Scientist: The site on this DUF1036 domain-containing protein from Planctomycetaceae mixes greasy side chains with charged ones, across strands and loops. How does an antibody Fv cover such a surface without burying charges that have no partner?

The target sequence is: MTLRCLSTSLLFTLLLTATAVAQEMTPYSFKNQTSTSVWVAVGFNENGNFVSSGWFEVKPNATLTGFGTYDGVVYYSAFAWDGQKRTAKWGGNDKRVFVEDPSEGFRLVESETRTGGKIKKVGMKKVKITQSGQSIVLR

The starting Fv, numbered sequentially along each chain, is: VH: EVQLQQSGPELVKPGASVKMSCKASGYTFTGSFMHWVKQKPGQGLEWIGYINVYTGNTKYNEKFKGKATLTSDKSSSTAYMELSSLTSEDSAVYYCARDYPMEYWGQGTLVTVSA VL: DIVMTQSPATLSVTPGDRVSLSCRASQSYDLSVHWYRQKSHESPRLLIKYDSTLDSGIPSRFSGSGSGSDFTLSINSVEPEDVGVYYCQNSYYSPYTFGSGTKLEIK

Predicted structure:
Amino acid sequence: MTLRCLSTSLLFTLLLTATAVAQEMTPYSFKNQTSTSVWVAVGFNENGNFVSSGWFEVKPNATLTGFGTYDGVVYYSAFAWDGQKRTAKWGGNDKRVFVEDPSEGFRLVESETRTGGKIKKVGMKKVKITQSGQSIVLR
Amino acid sequence: EVQLQQSGPELVKPGASVKMSCKASGYTFTGSFMHWVKQKPGQGLEWIGYINVYTGNTKYNEKFKGKATLTSDKSSSTAYMELSSLTSEDSAVYYCARDYPMEYWGQGTLVTVSA
Amino acid sequence: DIVMTQSPATLSVTPGDRVSLSCRASQSYDLSVHWYRQKSHESPRLLIKYDSTLDSGIPSRFSGSGSGSDFTLSINSVEPEDVGVYYCQNSYYSPYTFGSGTKLEIK
């Protein structure tokens, strides 16, 4: 990552600043190439902590943007939902990640989270995000 | 280091609408949810709903559907809440709070509905 | 909607006392709660998340426990700075309701 130019000047040169420069996110998206809604949970590193968040609905044949990663790595798990049951699953076993299920919105910090109630661990697939705007395709 | 700066107090007439803002600064990313909470003077806390600033996904407390509308501008990391058809029952402090659990809170926006 | 009932409504104590604040959910099993303190004229502050985990920077005299529908926040030796209103919040079922609050006062 290139150094981010700050809106406030340092005293002399901005080219060698080693101070608290905000880390830029690399944006990515999910593209649903199926005929059903797909619900996605993600996991990522933030400031030395692993964080998981979800569930996000990606409508049939739609692309959902607004996701980002600070270190070029994201984990995800997903399932297709037809209104009554889960009909397909995406993910893997690259990492066991806390999610809240069922849930319409959660954000969990791994170091502060334990199983119990709706909180469980699920297997997730690791994806490297190497280009800004890269899509993770669900088919 | 996350800071939430809310817009200033509002004095409004019954029947009008008001739109307030909550700007996040510091590190913000897709896992973040902005919650809104109402507190009438001398009373407890009432959850209004949330919006994910980046994806636009929302969830509302059914009690506030039709009253509150949540929107966002991801380029400025700003969430908005609009309250419509104001009555005296809407006079309150409105907080934004980031994430779940709500670890970071704005300073609140006072709304006073007066004829 | 899940109603979060807090008791007592007001608790008057002497510094050094051990206190316990109760939060009970009206229904459901396997709930989890968060606890907040609001000092006069301030925004709420997160104290305890997911029943028992202290938020960063919260003194160890605070602790949380409970499961199912019954939850407790404890302060093992109350300090004058602990004055305020304490709220529990249902974290699992929308709407994410808050309890009615317990006001902690120093005699």

Colleague: Every structure and binding effect we discuss is computed, not measured at the bench. The starting Fv, our first reference, has no reliable placement on the target.

Scientist: Does the mutant with heavy-chain Gly31Ser and light-chain Tyr92Phe and Tyr93Phe bind less or more avidly?

Colleague: Less avidly, in the prediction. Two rings lose their hydroxyls and a flexible glycine gains a side chain, but neither design docks convincingly, so contacts offer no explanation.

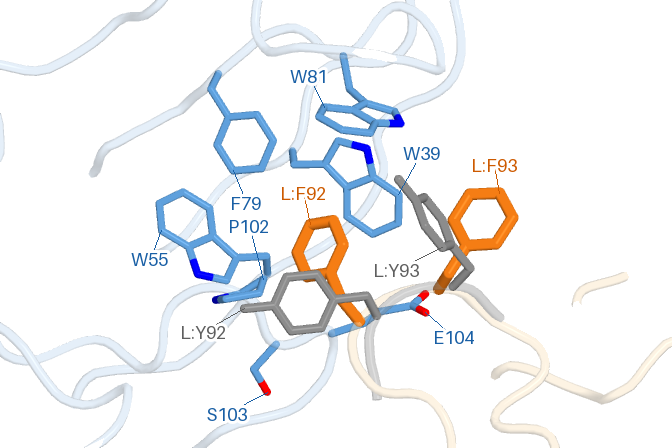
Light-chain Tyr92Phe and Tyr93Phe, with the old binder overlaid on the new pose: old side chains gray, new ones orange, and target residues, including Trp55, Trp81 and Glu104, blue. Throughout, dashed lines are the polar contacts of just the one model drawn; the text follows the consensus of the predictions, so the two can differ.

Scientist: Do heavy-chain Thr30Met and Lys59Asn enhance affinity?

Colleague: No, predicted affinity is comparable, and the reference stays. Adding a hydrophobic side chain while removing a positive charge leaves the placement uncertain.

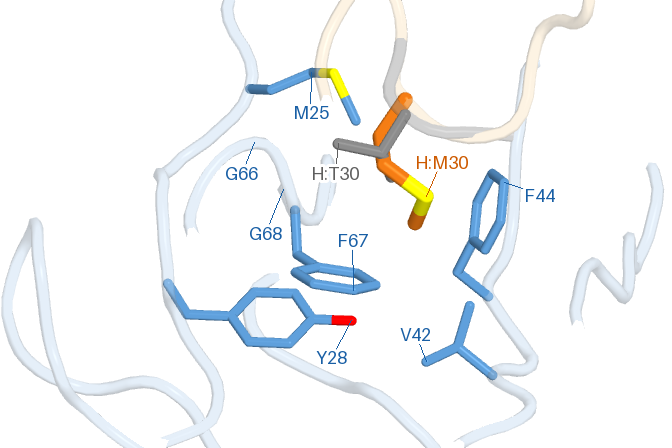
Heavy-chain Thr30Met, with target Met25, Phe44 and Phe67.

Scientist: What do heavy-chain Phe29Leu and Tyr54Lys, with light-chain Ser91Asp, do to affinity?

Colleague: They are predicted to reduce it. Two aromatic rings go and two charges arrive, but without a dependable pose I cannot say which matters.

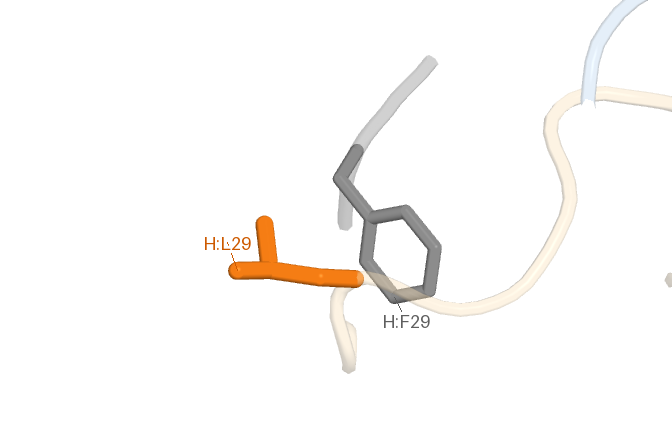
Heavy-chain Phe29Leu, with the old binder overlaid on the new pose.

Scientist: Tighter or looser binding after heavy-chain Thr30Met with light-chain Tyr93Gln and Tyr96His?

Colleague: Tighter, as modelled, and this becomes the reference. A credible pose emerges, with heavy-chain Met30 against target Met25, Gly66 and Phe67, a nonpolar patch that plausibly suits flexible methionine. Neither new light-chain residue holds a steady contact. Still, Thr30Met brings no gain alongside Lys59Asn, so the credit belongs to the combination.

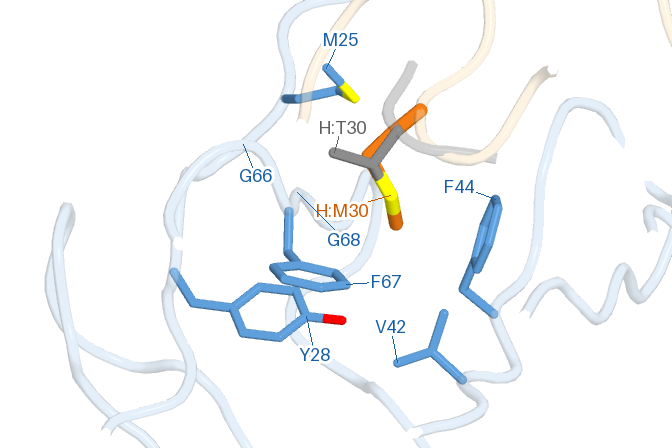
Heavy-chain Thr30Met, with target Met25, Gly66 and Phe67.

Scientist: Tell me whether heavy-chain Thr28His and Thr55Asn affect binding.

Colleague: They seem to: predicted binding weakens. In the reference, Thr28 grazes target Tyr70, and Thr55 grazes target Leu64 and Thr65. The mutant has no trustworthy placement, which such faint contacts hardly explain.

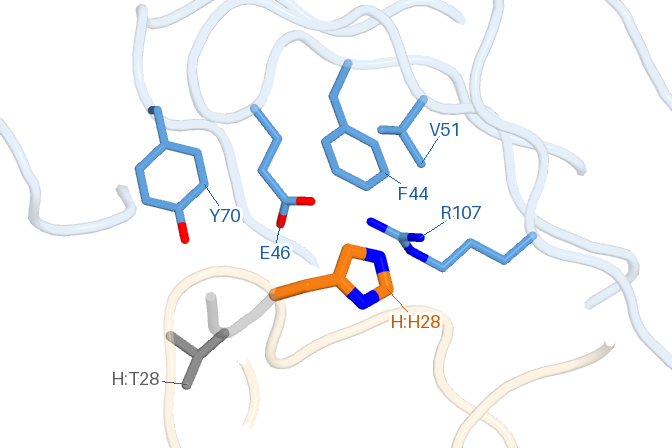
Heavy-chain Thr28His, with target Phe44, Glu46 and Tyr70.

Scientist: Imagine the reference changed only by heavy-chain Phe29Met and Tyr100Met. How would its affinity compare?

Colleague: Higher, by prediction, so both carry forward. Phe29 rests against target Phe44 and Tyr100 brushes target Gly105 and Arg107, whereas neither methionine keeps a steady contact. These contacts do not explain the gain; perhaps shedding the rigid rings lets the loops settle better.

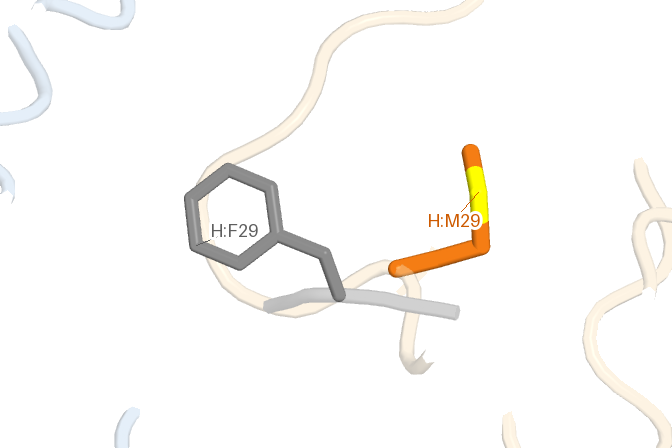
Heavy-chain Phe29Met, with the old binder overlaid on the new pose.

Scientist: With heavy-chain Tyr54Phe and light-chain Tyr50Asn and Tyr92Gly, does it bind less or more avidly?

Colleague: Less avidly, as computed. Heavy-chain Tyr54 lies against target Met25 and Gly66, light-chain Tyr50 against target Ile119, and light-chain Tyr92 against target Lys118. Their replacements make only glancing contacts. The lost packing apparently outweighs gains elsewhere, including a hydrogen bond from heavy-chain Tyr27 to target Tyr70.

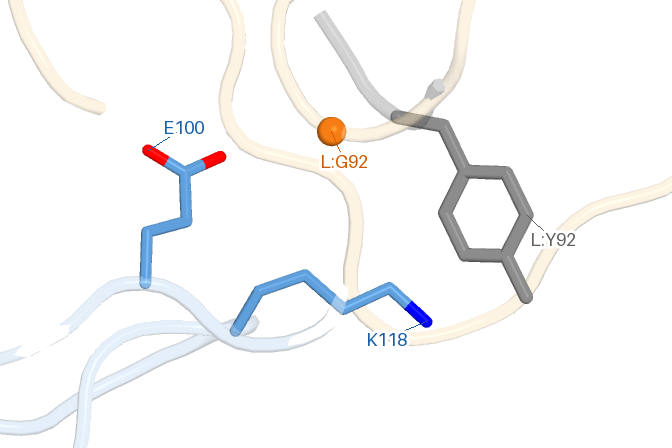
Light-chain Tyr92Gly, with target Glu100 and Lys118.

Scientist: Is affinity enhanced by heavy-chain Ser32Arg and Thr55Glu with light-chain Tyr50Gln?

Colleague: No, predicted affinity is diminished. The pose shifts, and heavy-chain Arg32 forms a salt bridge with target Glu46 but presses against positively charged target Arg107, which serine only skims. Heavy-chain position 55 trades target Phe56, Gly66 and Phe67 for Thr65, while light-chain position 50 trades target Ile119 for Glu100. Repulsion and lost hydrophobic packing may cost more than the new charge pairing returns.

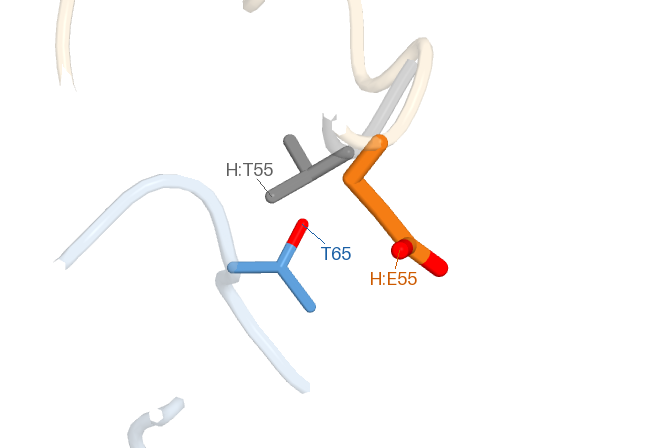
Heavy-chain Thr55Glu and target Thr65, with the old binder overlaid on the new pose.

Scientist: What do heavy-chain Thr28His and Thr55Asn do to the affinity of the present reference?

Colleague: They reduce it, in the model. Here Thr28 hydrogen-bonds to target Glu46 and Tyr70, while His28 finds no lasting partner. Thr55 nestles against target Phe56, Gly66 and Phe67, but the more polar Asn55 only brushes target Phe56 and Leu64. Either loss could be responsible.

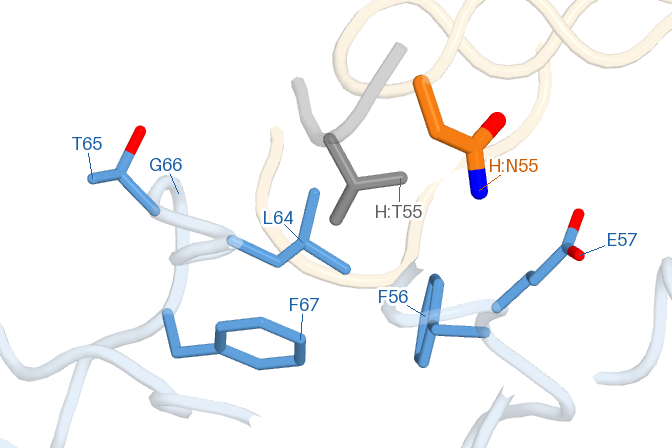
Heavy-chain Thr55Asn, with target Phe56, Leu64, Gly66 and Phe67.

Scientist: Tighter or looser after heavy-chain Thr28His, Gly31Ser and Asp99Ile?

Colleague: Far tighter, by prediction, making this the reference. His28 gives up threonine's hydrogen bonds and leans on target Met25. Ser31 loses glycine's backbone hydrogen bond to target Ser53. In CDR-H3, Ile99 lies against target Arg107, as aspartate does, so that contact needs no negative charge.

The pose also shifts: heavy-chain Met29 now meets target Phe56 and Leu64 and makes a backbone-to-backbone hydrogen bond with target Gly66. This reseating of CDR-H1 may explain the gain, though no single mutation can claim it.

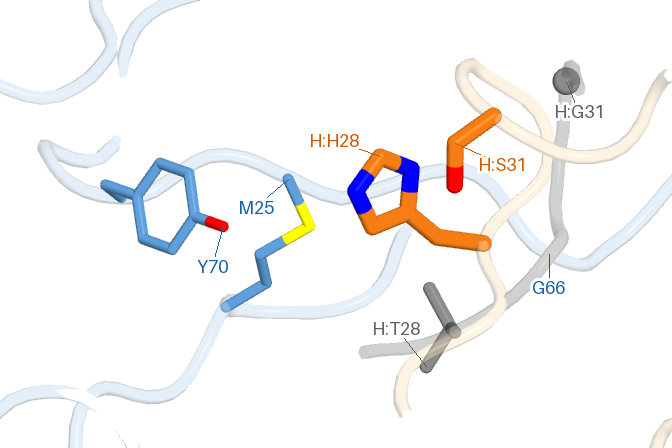
Heavy-chain Thr28His and Gly31Ser near target Met25, Gly66 and Tyr70, with the old binder overlaid on the new pose.

Scientist: Tell me whether heavy-chain Phe33Tyr with light-chain Asp30Asn and Tyr92Asp affects binding.

Colleague: It seems to: modelled binding weakens sharply. Light-chain Asp92 keeps tyrosine's packing and backbone hydrogen bond with target Lys118, but brings a negative charge near target Glu100, probably repelling it. Heavy-chain Tyr33 loses phenylalanine's contact with target Glu104, and light-chain Leu31 leaves target Gly116 and Ile119. Light-chain position 30 stays peripheral.

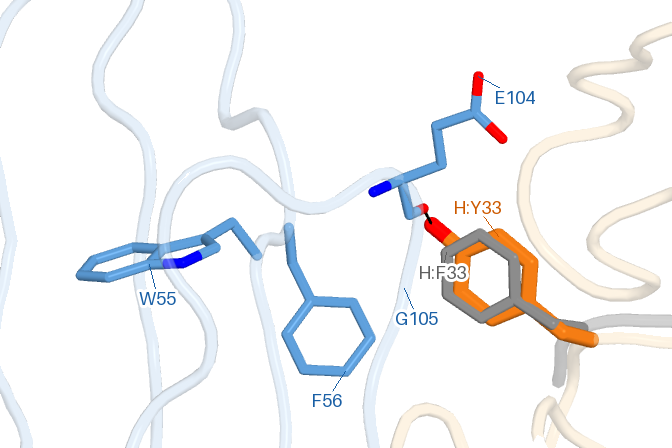
Heavy-chain Phe33Tyr, with target Phe56, Glu104 and Gly105.

Scientist: Imagine heavy-chain Tyr50Met and Asn52Ser with light-chain Tyr50Ile. How would affinity compare?

Colleague: Far lower than the reference, as predicted, and no reliable pose remains. Heavy-chain Tyr50 hydrogen-bonds to target Glu104; light-chain Tyr50 does so to target Glu100 while covering target Leu108 and Ile119. Neither replacement has a hydroxyl to offer a carboxylate, a plausible cause. Heavy-chain Asn52 only skims target Phe56, though its mutation may contribute.

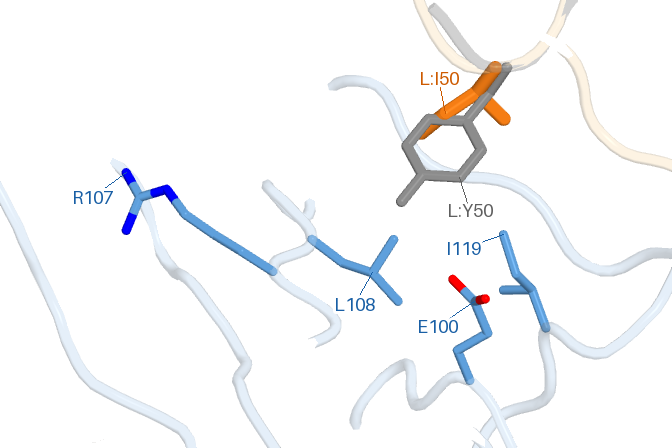
Light-chain Tyr50Ile near target Glu100, Leu108 and Ile119, with the mutant overlaid on the earlier design's pose.

Scientist: Does the heavy-chain Thr55Asn and Met102Phe mutant bind less or more avidly?

Colleague: Much less avidly, in the prediction. Position 55, in CDR-H2, exchanges packing against target Leu64 for a faint touch on target Glu57. Position 102 has no steady target contact either way, so any effect there is presumably indirect. Light-chain Leu31 again loses target Gly116 and Ile119.

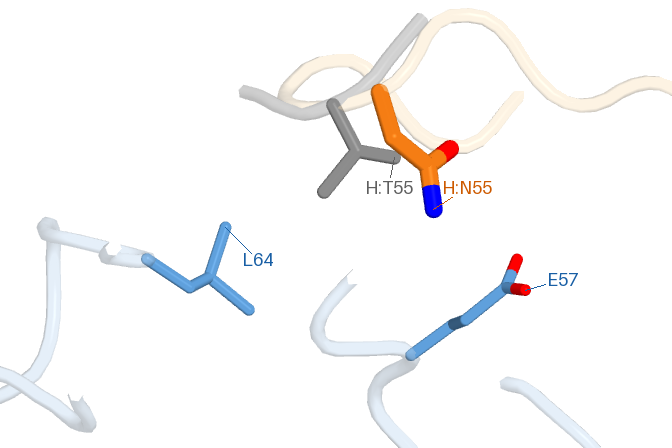
Heavy-chain Thr55Asn, with target Glu57 and Leu64.

Scientist: Does heavy-chain Thr55Asn with light-chain Ser32Gly and Asp51Glu enhance affinity?

Colleague: No, computed affinity is greatly diminished. Light-chain Glu51 reaches target Arg114 for a salt bridge that the shorter aspartate lacks. However, heavy-chain Asn55 merely grazes target Glu57 and Leu64, perhaps for want of threonine's methyl group, and light-chain Leu31 loses target Gly116. Light-chain position 32 holds no steady contact before or after, though glycine could loosen its loop.

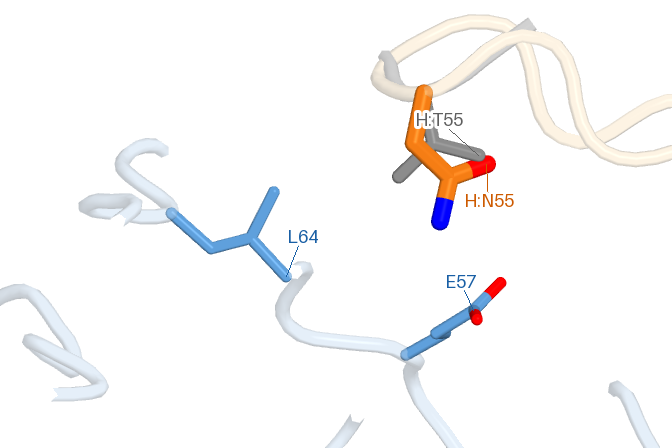
Heavy-chain Thr55Asn, shown beside target Glu57 and Leu64.

Scientist: Which design comes out best overall?

Colleague: The one carrying heavy-chain Thr28His, Phe29Met, Thr30Met, Gly31Ser, Asp99Ile and Tyr100Met, with light-chain Tyr93Gln and Tyr96His. It is predicted to bind far better than the start, with a confidently modelled interface.

Its sequence is: VH: EVQLQQSGPELVKPGASVKMSCKASGYHMMSSFMHWVKQKPGQGLEWIGYINVYTGNTKYNEKFKGKATLTSDKSSSTAYMELSSLTSEDSAVYYCARIMPMEYWGQGTLVTVSA VL: DIVMTQSPATLSVTPGDRVSLSCRASQSYDLSVHWYRQKSHESPRLLIKYDSTLDSGIPSRFSGSGSGSDFTLSINSVEPEDVGVYYCQNSYQSPHTFGSGTKLEIK

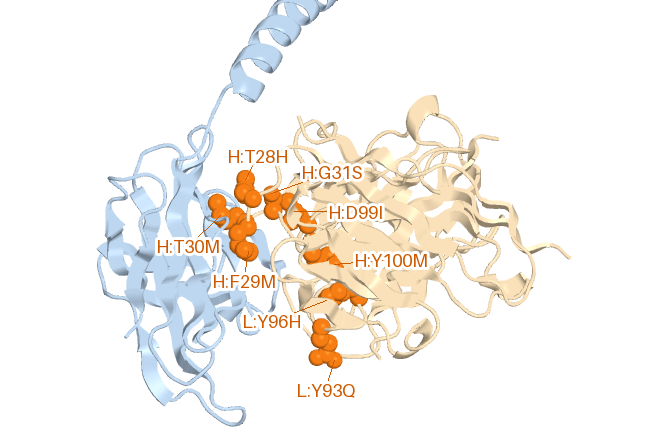
The whole final complex, target pale blue and binder pale orange, with side chains that differ from the start as orange spheres.

Scientist: So what does this target want from a binder?

Colleague: The mutations come in groups, so individual preferences are inferences. The predictions favor flexible hydrophobic side chains in CDR-H1: heavy-chain Met29 and Met30 together cover target Met25, Phe44, Phe56, Leu64 and Phe67, with backbone hydrogen bonds to target Gly66 and Ser53. Heavy-chain Phe33, Tyr54 and Ile99 extend the packing, and compact Thr55 meets target Leu64.

They also favor tyrosine at position 50 of both chains, hydrogen-bonding to target glutamates, with light-chain Leu31 against target Ile119 and light-chain Tyr92 against target Lys118.

They disfavor stripping those tyrosines, putting asparagine or glutamate at heavy-chain position 55, and placing like charges beside target Glu100 or Arg107. Here, a new salt bridge does not rescue predicted binding when packing is lost.